Designing an antibody against a Knr4/Smi1-like protein

A surface that mixes acidic side chains with exposed aromatic rings poses a chemical problem: a binder must cover the hydrophobic patches without burying carboxylates that have no partner. An antibody Fv faced such a site on a Knr4/Smi1-like domain-containing protein from Flavobacteriaceae. All structures and binding outcomes here were computed, not measured in a laboratory.

Target sequence: MRIKAINKGDYAKTLSFQEFLGFKLPNDYFNFLVDNDGATIDEGYFYVKGLEDYILLEIFYGIEKCIKIHKEFKDDLPAESLIIGRDFGGGMILLVTVENDDFSKGIYYYDHSHFFEASNSENNTYFICNTFNEFIDILRDTILG

Starting design: VH: QVQLQESGPGLVKPSETLSLTCTVSGFSVSRSAWHWVRQAPGKGLEWLGVINGDGSTIYNTPFTSRLTISVDTSKNQFSLKLSSVTAADTAVYYCARGRRYYLLHWGQGTLVTVSS VL: EIVLTQSPDFQSVTPKEKVTITCRASQSVYGVLHWYQQKPDQSPKLLIKHAKILQSGIPSRFSGSGSGTDFTLTINSLEAEDAATYYCQQSLKYPITFGQGTKLEIK

Predicted structure:
């Protein structure tokens, strides 16, 4: 299995995106965007412990989509965080770039519509892993069956 | 243990509104996703729609103009309203609790007959 | 809309035989395909989730395989209580769709 870029990225566009956000992206995600302005991963499953089930990643958003989604959701998100993708059910992948009282840095699954039994208005965000590259490894390594 | 129970009239006249309620016990209706599925006599399963914990809905395409799914958190219930019914809407109606991709808990089903 | 086509529509089987039911999707659903059992006058019951994962409480004689467009439910050594109608279901894309069903009867 491998990552399929939707568009080739570039450094200048990624740097402009970081300026739009007003905070630094982790190096691994920044470097990913330089090579991949949007991407898909074949059968990119990951397990969410708090939900006790597997989720299938649909897409990592390109920069334009990230900007659009960020404008829509930023007031609902932790400080210095962004939505970077979605699953096939409409749940979202959240990247938290700075530790705060409620969140450590890392990758989270954001069930904003409360699709799962564990989710409510206070508990709808589930920790997956510490870094973007670790998330990529999880997507490659998760085999069902 | 989660249990789902459908209730409502078993007979509905053509052109009227079919109205069913699913009472949920052992779990809060404000959590999870809640589905309606129907099965015409001797036929297969047909998904109607879902309401999520935040109140958002997705309906199967043929039903988007006639179907309303809603939640009553005070009674721990969710409901189906299907307007302008015909004989083609005669079916057993199931309520179900969903996970992201599949339906885990199902009600017993209730037969609704559309007849004058 | 993703159409699921099951085969066969009906099968009369002898206990202890191996039974195979297939489900073909009109486009790839990856592993987002699930199997249900519906006994007469009962609601459906989840058997297999994510094509291959046996639901808790389901006997090990049931198994699932496949990915993409072609999926199989297998019952190793059929028991009399397995007489039922079996449905596949996908949820990769809304609307959620079911196969037309496969009815198993005991000879």
């Amino acid at each position: 299995m491998r990552i399929k870029a939707i568009n080739k990225g570039d450094y200048a566009k990624t740097l402009s995106f970081q300026e739009f956000l007003g905070f630094k992206l982790p190096n691994d995600y920044f470097n990913f965007l330089v090579d991949n302005d949007g991407a898909t991963i074949d059968e990119g499953y990951f397990y969410v412990k708090g939900l006790e089930d597997y989720i299938l990643l649909e897409i990592f958003y390109g920069i334009e989509k990230c900007i659009k989604i960020h404008k829509e959701f930023k007031d609902d998100l932790p400080a210095e965080s962004l939505i970077i993708g979605r699953d096939f059910g409409g749940g979202m992948i959240l990247l938290v770039t700075v530790e705060n009282d409620d969140f450590s840095k890392g990758i989270y699954y954001y069930d904003h519509s409360h699709f799962f039994e564990a989710s409510n208005s206070e508990n709808n965000t589930y920790f997956i892993c510490n870094t973007f590259n670790e998330f990529i490894d999880i997507l490659r390594d998760t085999i069902l069956g | 243990q989660v249990q789902l129970q459908e209730s409502g009239p078993g007979l509905v006249k053509p052109s009227e509104t079919l109205s069913l309620t699913c009472t949920v016990s052992g779990f809060s209706v404000s959590r999870s996703a809640w589905h309606w599925v129907r099965q015409a006599p001797g036929k297969g399963l047909e998904w109607l729609g879902v309401i999520n914990g935040d109140g958002s809905t997705i309906y199967n395409t043929p039903f988007t103009s006639r179907l309303t799914i809603s939640v009553d958190t005070s009674k721990n219930q969710f409901s189906l309203k299907l307007s302008s019914v015909t004989a083609a809407d005669t079916a057993v109606y199931y309520c179900a609790r969903g996970r992201r991709y599949y339906l885990l808990h199902w009600g017993q089903g209730t037969l609704v007959t559309v007849s004058s | 809309e993703i159409v699921l086509t099951q085969s066969p529509d009906f099968q009369s089987v002898t206990p202890k035989e191996k039974v195979t039911i297939t489900c073909r999707a009109s486009q790839s659903v990856y592993g987002v395909l699930h199997w249900y059992q519906q006994k007469p006058d009962q609601s459906p019951k989840l058997l297999i989730k994510h094509a291959k994962i046996l639901q808790s409480g389901i006997p090990s004689r049931f198994s699932g395989s496949g990915s993409g467009t072609d999926f199989t439910l297998t019952i190793n050594s059929l028991e009399a209580e397995d007489a039922a109608t079996y449905y596949c279901q996908q949820s990769l894309k809304y609307p959620i769709t079911f196969g037309q069903g496969t009815k198993l009867e005991i000879k």

HC and LC mark the antibody's heavy and light chains, and unmarked residues belong to the target. Numbering is sequential along each chain.

In the starting model, the third HC loop reached the acids Asp53, Asp87, Asp111 and Glu117 and the rings of Phe115 and Phe116. The LC lay against Tyr54, Leu56, Phe88 and Leu144. Each variant was made from the best design so far, initially this one.

1. The binder with HC Arg99 to Asp and LC Leu92 to Asn was expected to bind less avidly than the starting design. The arginine had hydrogen-bonded to the Leu51 backbone, and the leucine had rested against Phe88. No reliable pose emerged, but an acid near target carboxylates and an amide beside a hydrophobic ring were both plausible liabilities.

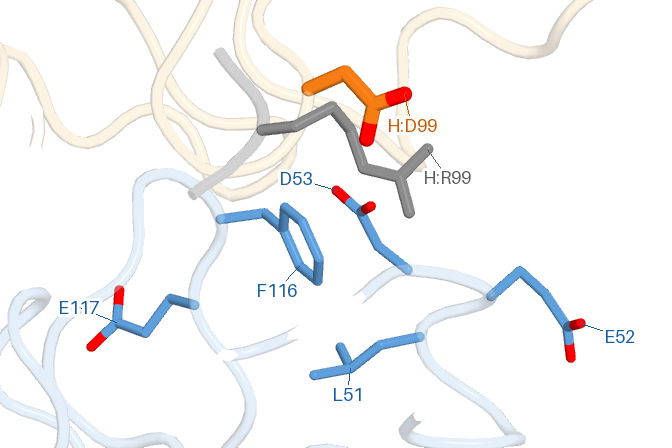
HC Arg99 to Asp near Leu51, Asp53 and Glu117, with the old side chain gray, the new one orange and target residues blue. Here and below, any dashes link polar atoms that lie close in one sampled model; a bond that most other predictions lack is treated as absent in the text.

2. With HC Asp54 to Ser and HC Arg99 to Pro, predicted binding deteriorated. HC Asp54 had touched Ser113 and shared a backbone hydrogen bond with it. The new contacts were uncertain; proline may have distorted the loop that reached Leu51, although its effect was not isolated.

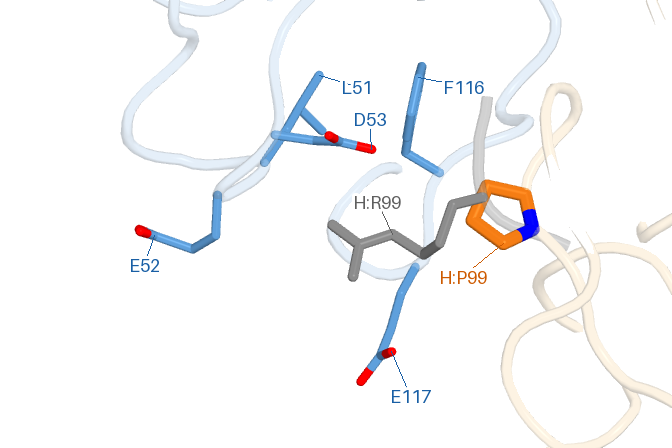
HC Arg99 to Pro near Leu51, Asp53 and Glu117.

3. The HC Gly53 to His variant was predicted to perform worse than the starting design. Glycine had only grazed Ser113 and His114. The variant could not be placed reliably, perhaps because a ring crowded this approach or the loop needed glycine's flexibility.

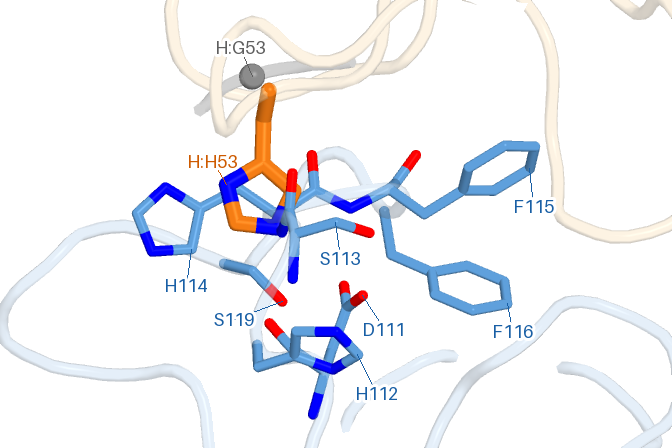
HC Gly53 to His, laid onto the earlier pose, near Ser113 and His114.

4. HC Phe27 to His left the binder on par with the starting design in predicted binding. Either ring lay against Glu117, suggesting tolerance for a more polar aromatic residue. HC Arg99 gained contact with Phe116, while HC Arg31 lost contact with Glu117. The change was not kept.

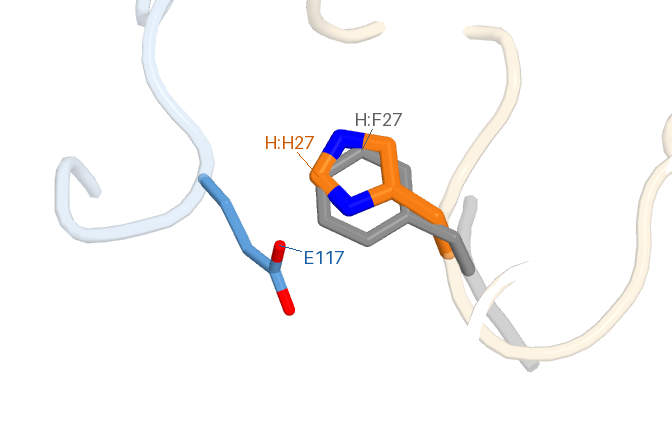
HC Phe27 to His beside Glu117, with the old binder laid onto the new pose.

5. With HC Arg100 to His, the binder was expected to hold the target less avidly. Arginine had formed salt bridges with Asp87 and Asp111, hydrogen-bonded to Tyr109 and the Gly89 backbone, and nestled among Ile55, Gly89, Phe115 and Phe116. Histidine, shorter and mostly neutral, gave no dependable pose and probably could not span these partners.

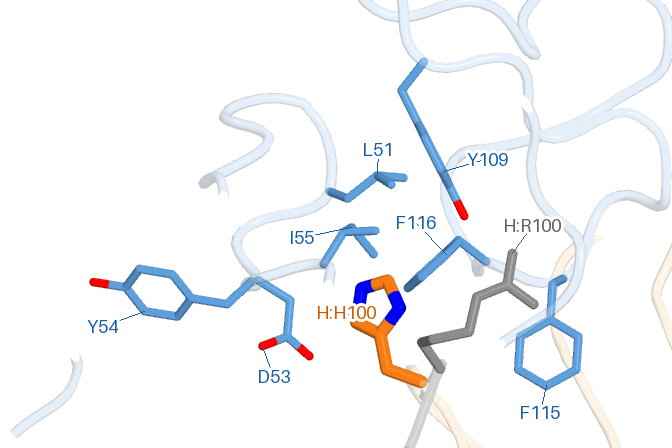
HC Arg100 to His, laid onto the earlier pose, near Ile55, Tyr109 and Phe115.

6. For HC Ala33 to Trp with HC Gly53 to His, computed binding weakened. Alanine had fitted against Phe115, where an indole might have been too large. However, the new pose was uncertain, and the histidine had already been unfavorable alone.

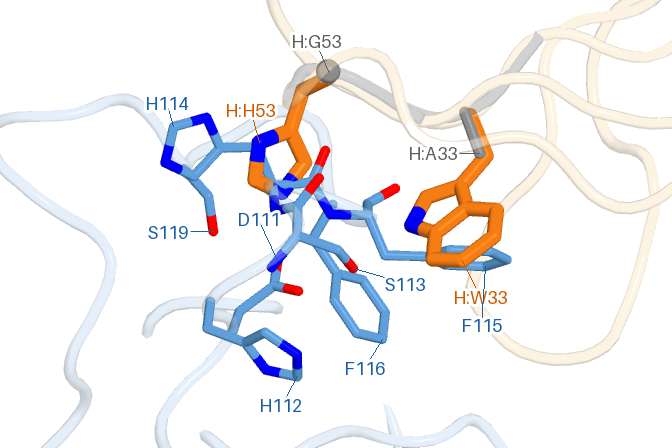
HC Ala33 to Trp and HC Gly53 to His, laid onto the earlier pose, near Ser113, His114 and Phe115.

7. The LC Tyr30 to Leu variant performed worse in the prediction. Tyrosine had contacted Glu43, Leu56 and Phe88. No clear arrangement emerged with leucine, suggesting that hydrophobicity alone could not replace a broad ring with a polar tip.

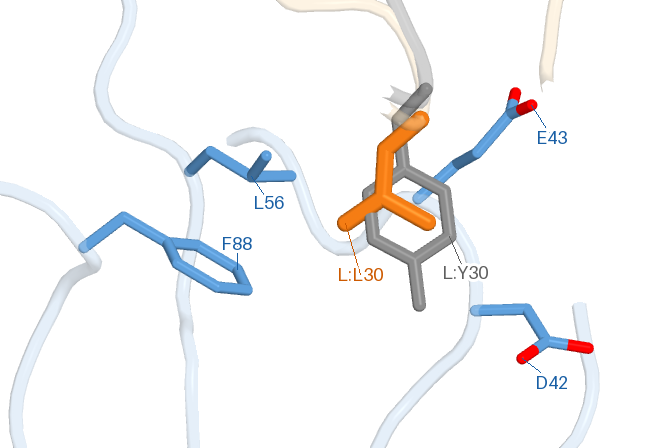
LC Tyr30 to Leu near Glu43, Leu56 and Phe88.

8. HC Arg100 to Gln made the binder inferior in modelled binding, and its placement became doubtful. Glutamine could offer hydrogen bonds but no charge for Asp87 and Asp111. Like histidine, it pointed to a need for arginine's reach, its charge or both.

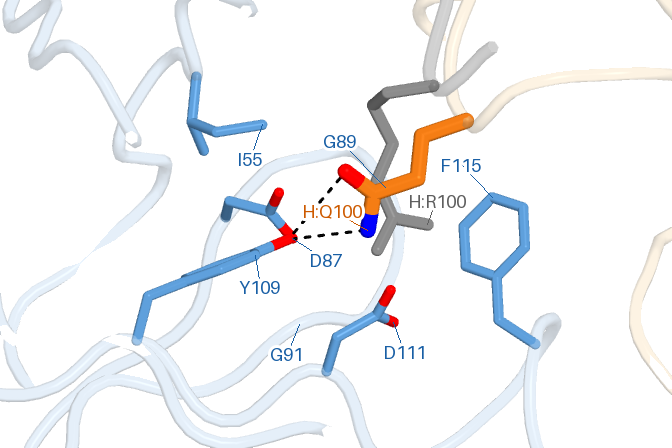
HC Arg100 to Gln near Asp87, Tyr109 and Asp111.

9. The binder with HC Arg31 to Lys and LC Ile53 to Phe was predicted to bind less avidly. The arginine had touched Glu117, and the isoleucine Tyr54 and Leu144. Charge and hydrophobicity were preserved, so shape may have mattered, but there was no trustworthy pose to show where.

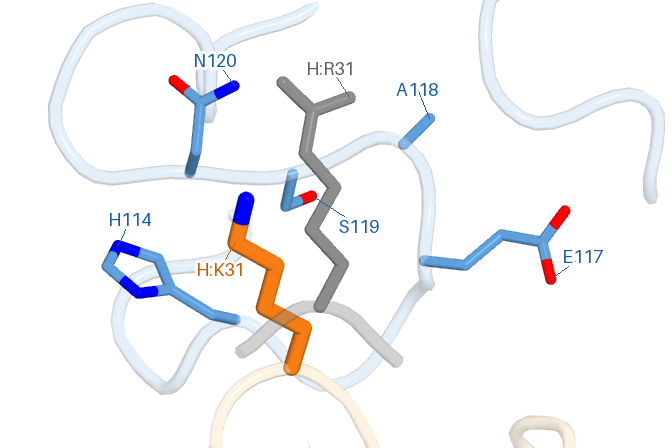
HC Arg31 to Lys near His114, Glu117 and Ser119.

10. With HC Ser32 to Ala and HC Arg99 to Tyr, predicted binding declined. Serine had only brushed His114, Phe115 and Phe116, while arginine had bonded to the Leu51 backbone. The new contacts were unresolved; losing a positive charge near target acids was one possible cause.

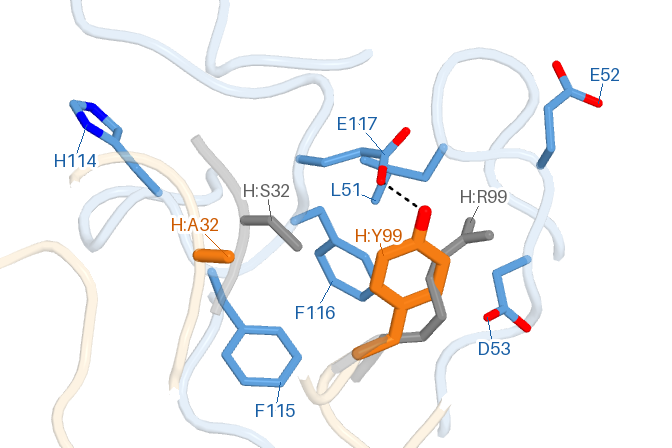
HC Ser32 to Ala and HC Arg99 to Tyr near Leu51, Asp53, Phe115 and Phe116.

11. The variant with HC Ser32 to Lys and LC Val32 to Trp was computed to perform worse. Both original residues had made only glancing contact, the valine with Tyr45 and Leu56. Either larger replacement could have crowded the interface, though the model was too uncertain to tell.

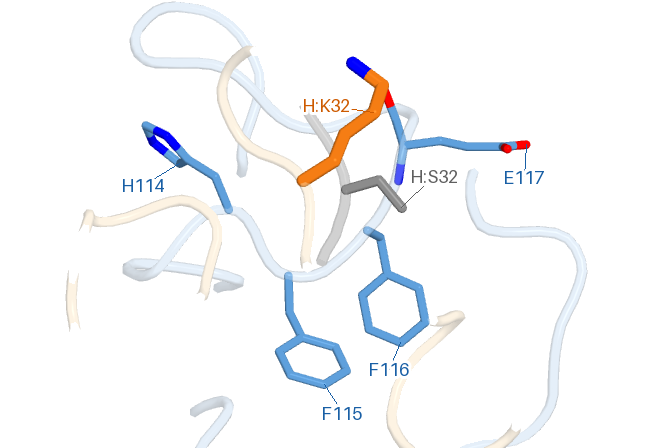
HC Ser32 to Lys, laid onto the earlier pose, near His114, Phe115 and Phe116.

12. HC Tyr102 to His was predicted to make the binder inferior. Tyrosine had leaned against Asp53 and hydrogen-bonded to it. The shorter histidine, for which no pose was secure, may have fallen short of that carboxylate.

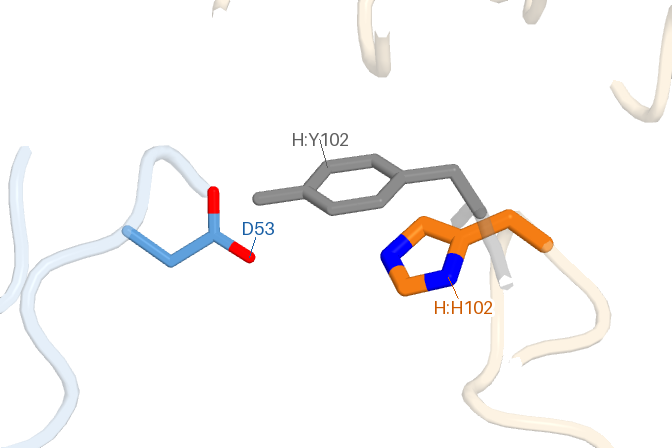
HC Tyr102 to His beside Asp53.

13. The binder with HC Ser56 to Tyr and HC Arg99 to Tyr was expected to bind less avidly. The serine had no consistent partner, whereas the arginine had reached Leu51. The new geometry was unclear. Suspicion again fell on losing HC Arg99, although it had never been replaced alone.

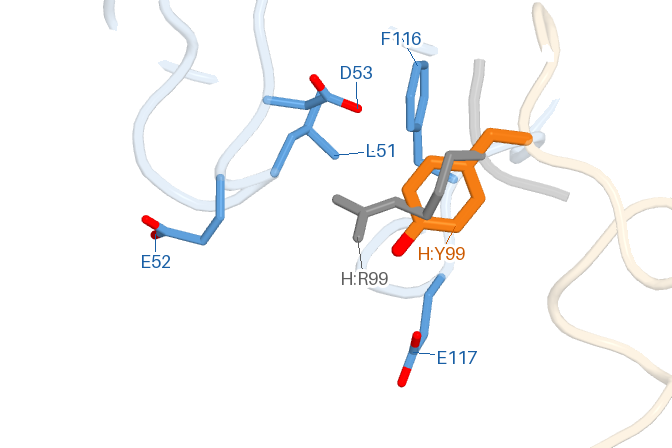
HC Arg99 to Tyr near Leu51, Asp53 and Glu117.

14. For HC Ala33 to Asn with HC Tyr101 to Ile, predicted binding improved. Tyrosine had hydrogen-bonded to Asp87 and the Leu56 backbone; isoleucine instead pressed against Phe88. Asparagine gave up alanine's contact with Phe115 and found no regular partner. The pose shifted, so that LC Val32 met Phe88, HC Arg99 met Phe116 and HC Arg97 hydrogen-bonded to the Phe115 backbone. HC Arg31 left Glu117, HC Arg99 lost its bond to Leu51, and HC Arg100 lost its salt bridge to Asp87. Better covering of the aromatic rings may have outweighed these losses, but neither change was isolated. Both were carried forward in the new best design so far.

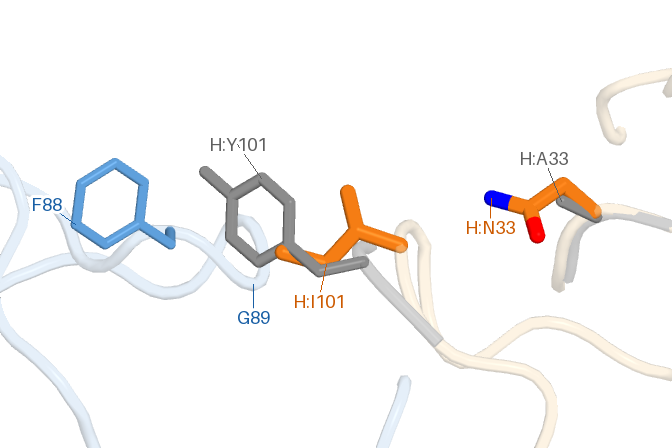
HC Ala33 to Asn and HC Tyr101 to Ile, shown with Phe88 and Gly89 and the old binder laid onto the new pose.

15. The variant with HC Ser32 to Ala and HC Ile101 to Tyr was predicted to perform far worse than the best design so far. The serine had made no lasting contact, while isoleucine had touched Phe88. No convincing pose remained. The restored tyrosine perhaps fitted the shifted interface poorly, though the alanine could have contributed. Neither change was kept.

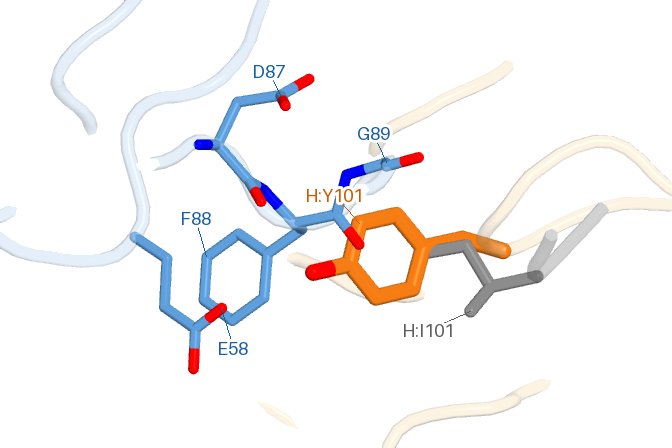
HC Ile101 to Tyr, laid onto the earlier pose, near Asp87 and Phe88.

16. LC His50 to Tyr made the binder far superior to the best design so far in predicted binding. In the shifted pose, histidine had touched Leu56 and made a backbone hydrogen bond to Tyr45. Tyrosine retained both, while adding contact with Phe88 and a hydrogen bond to the Gly89 backbone. HC Arg99 also gained a salt bridge with Glu117. The longer phenol side chain apparently suited a hydrophobic patch edged by exposed backbone, and the change was kept.

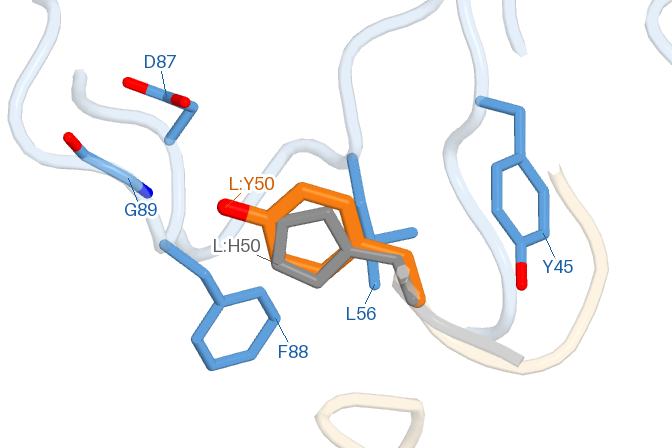
LC His50 to Tyr near Tyr45, Leu56, Phe88 and Gly89.

The best design overall combined HC Ala33 to Asn, HC Tyr101 to Ile and LC His50 to Tyr. It was predicted to bind far better than the starting design, with a confidently modelled interface.

Final design: VH: QVQLQESGPGLVKPSETLSLTCTVSGFSVSRSNWHWVRQAPGKGLEWLGVINGDGSTIYNTPFTSRLTISVDTSKNQFSLKLSSVTAADTAVYYCARGRRIYLLHWGQGTLVTVSS VL: EIVLTQSPDFQSVTPKEKVTITCRASQSVYGVLHWYQQKPDQSPKLLIKYAKILQSGIPSRFSGSGSGTDFTLTINSLEAEDAATYYCQQSLKYPITFGQGTKLEIK

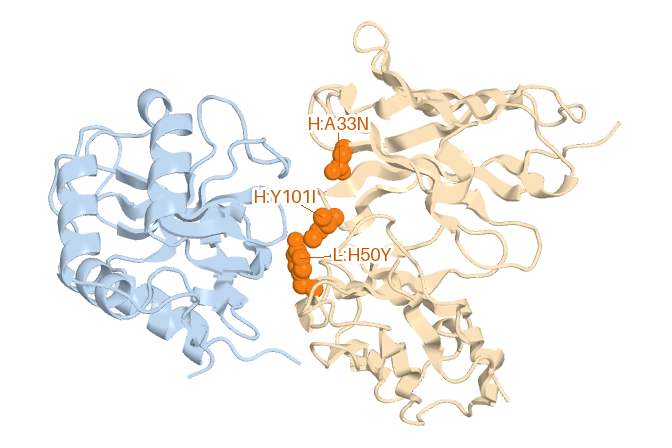
The final complex, with the target pale blue, the binder pale orange and the changed side chains as orange spheres.

The predictions favored a binder that surrounded Phe88 with aliphatic side chains (HC Ile101, LC Val32 and LC Leu92) and aromatic rings (LC Tyr30 and LC Tyr50). The clearest single gain came from LC Tyr50, which joined packing to a hydrogen bond with the target backbone. LC Ile53 added hydrophobic contact with Tyr45 and Tyr54.

Long basic side chains served the rest of the site. HC Arg97 and HC Arg99 paired with Glu117, HC Arg99 and LC Lys49 with Asp53, and LC Lys52 with Glu43. HC Arg100 finished against Gly89, Gly90 and Phe115 without its original salt bridges, so its shape may have mattered alongside its charge.

As tested on the starting design, the predictions argued against shortening HC Arg100, LC Tyr30 or HC Tyr102, and against enlarging HC Gly53. Less certainly, because the changes came in pairs, they also discouraged replacing HC Arg99 or adding bulk at HC Ser32 and LC Val32.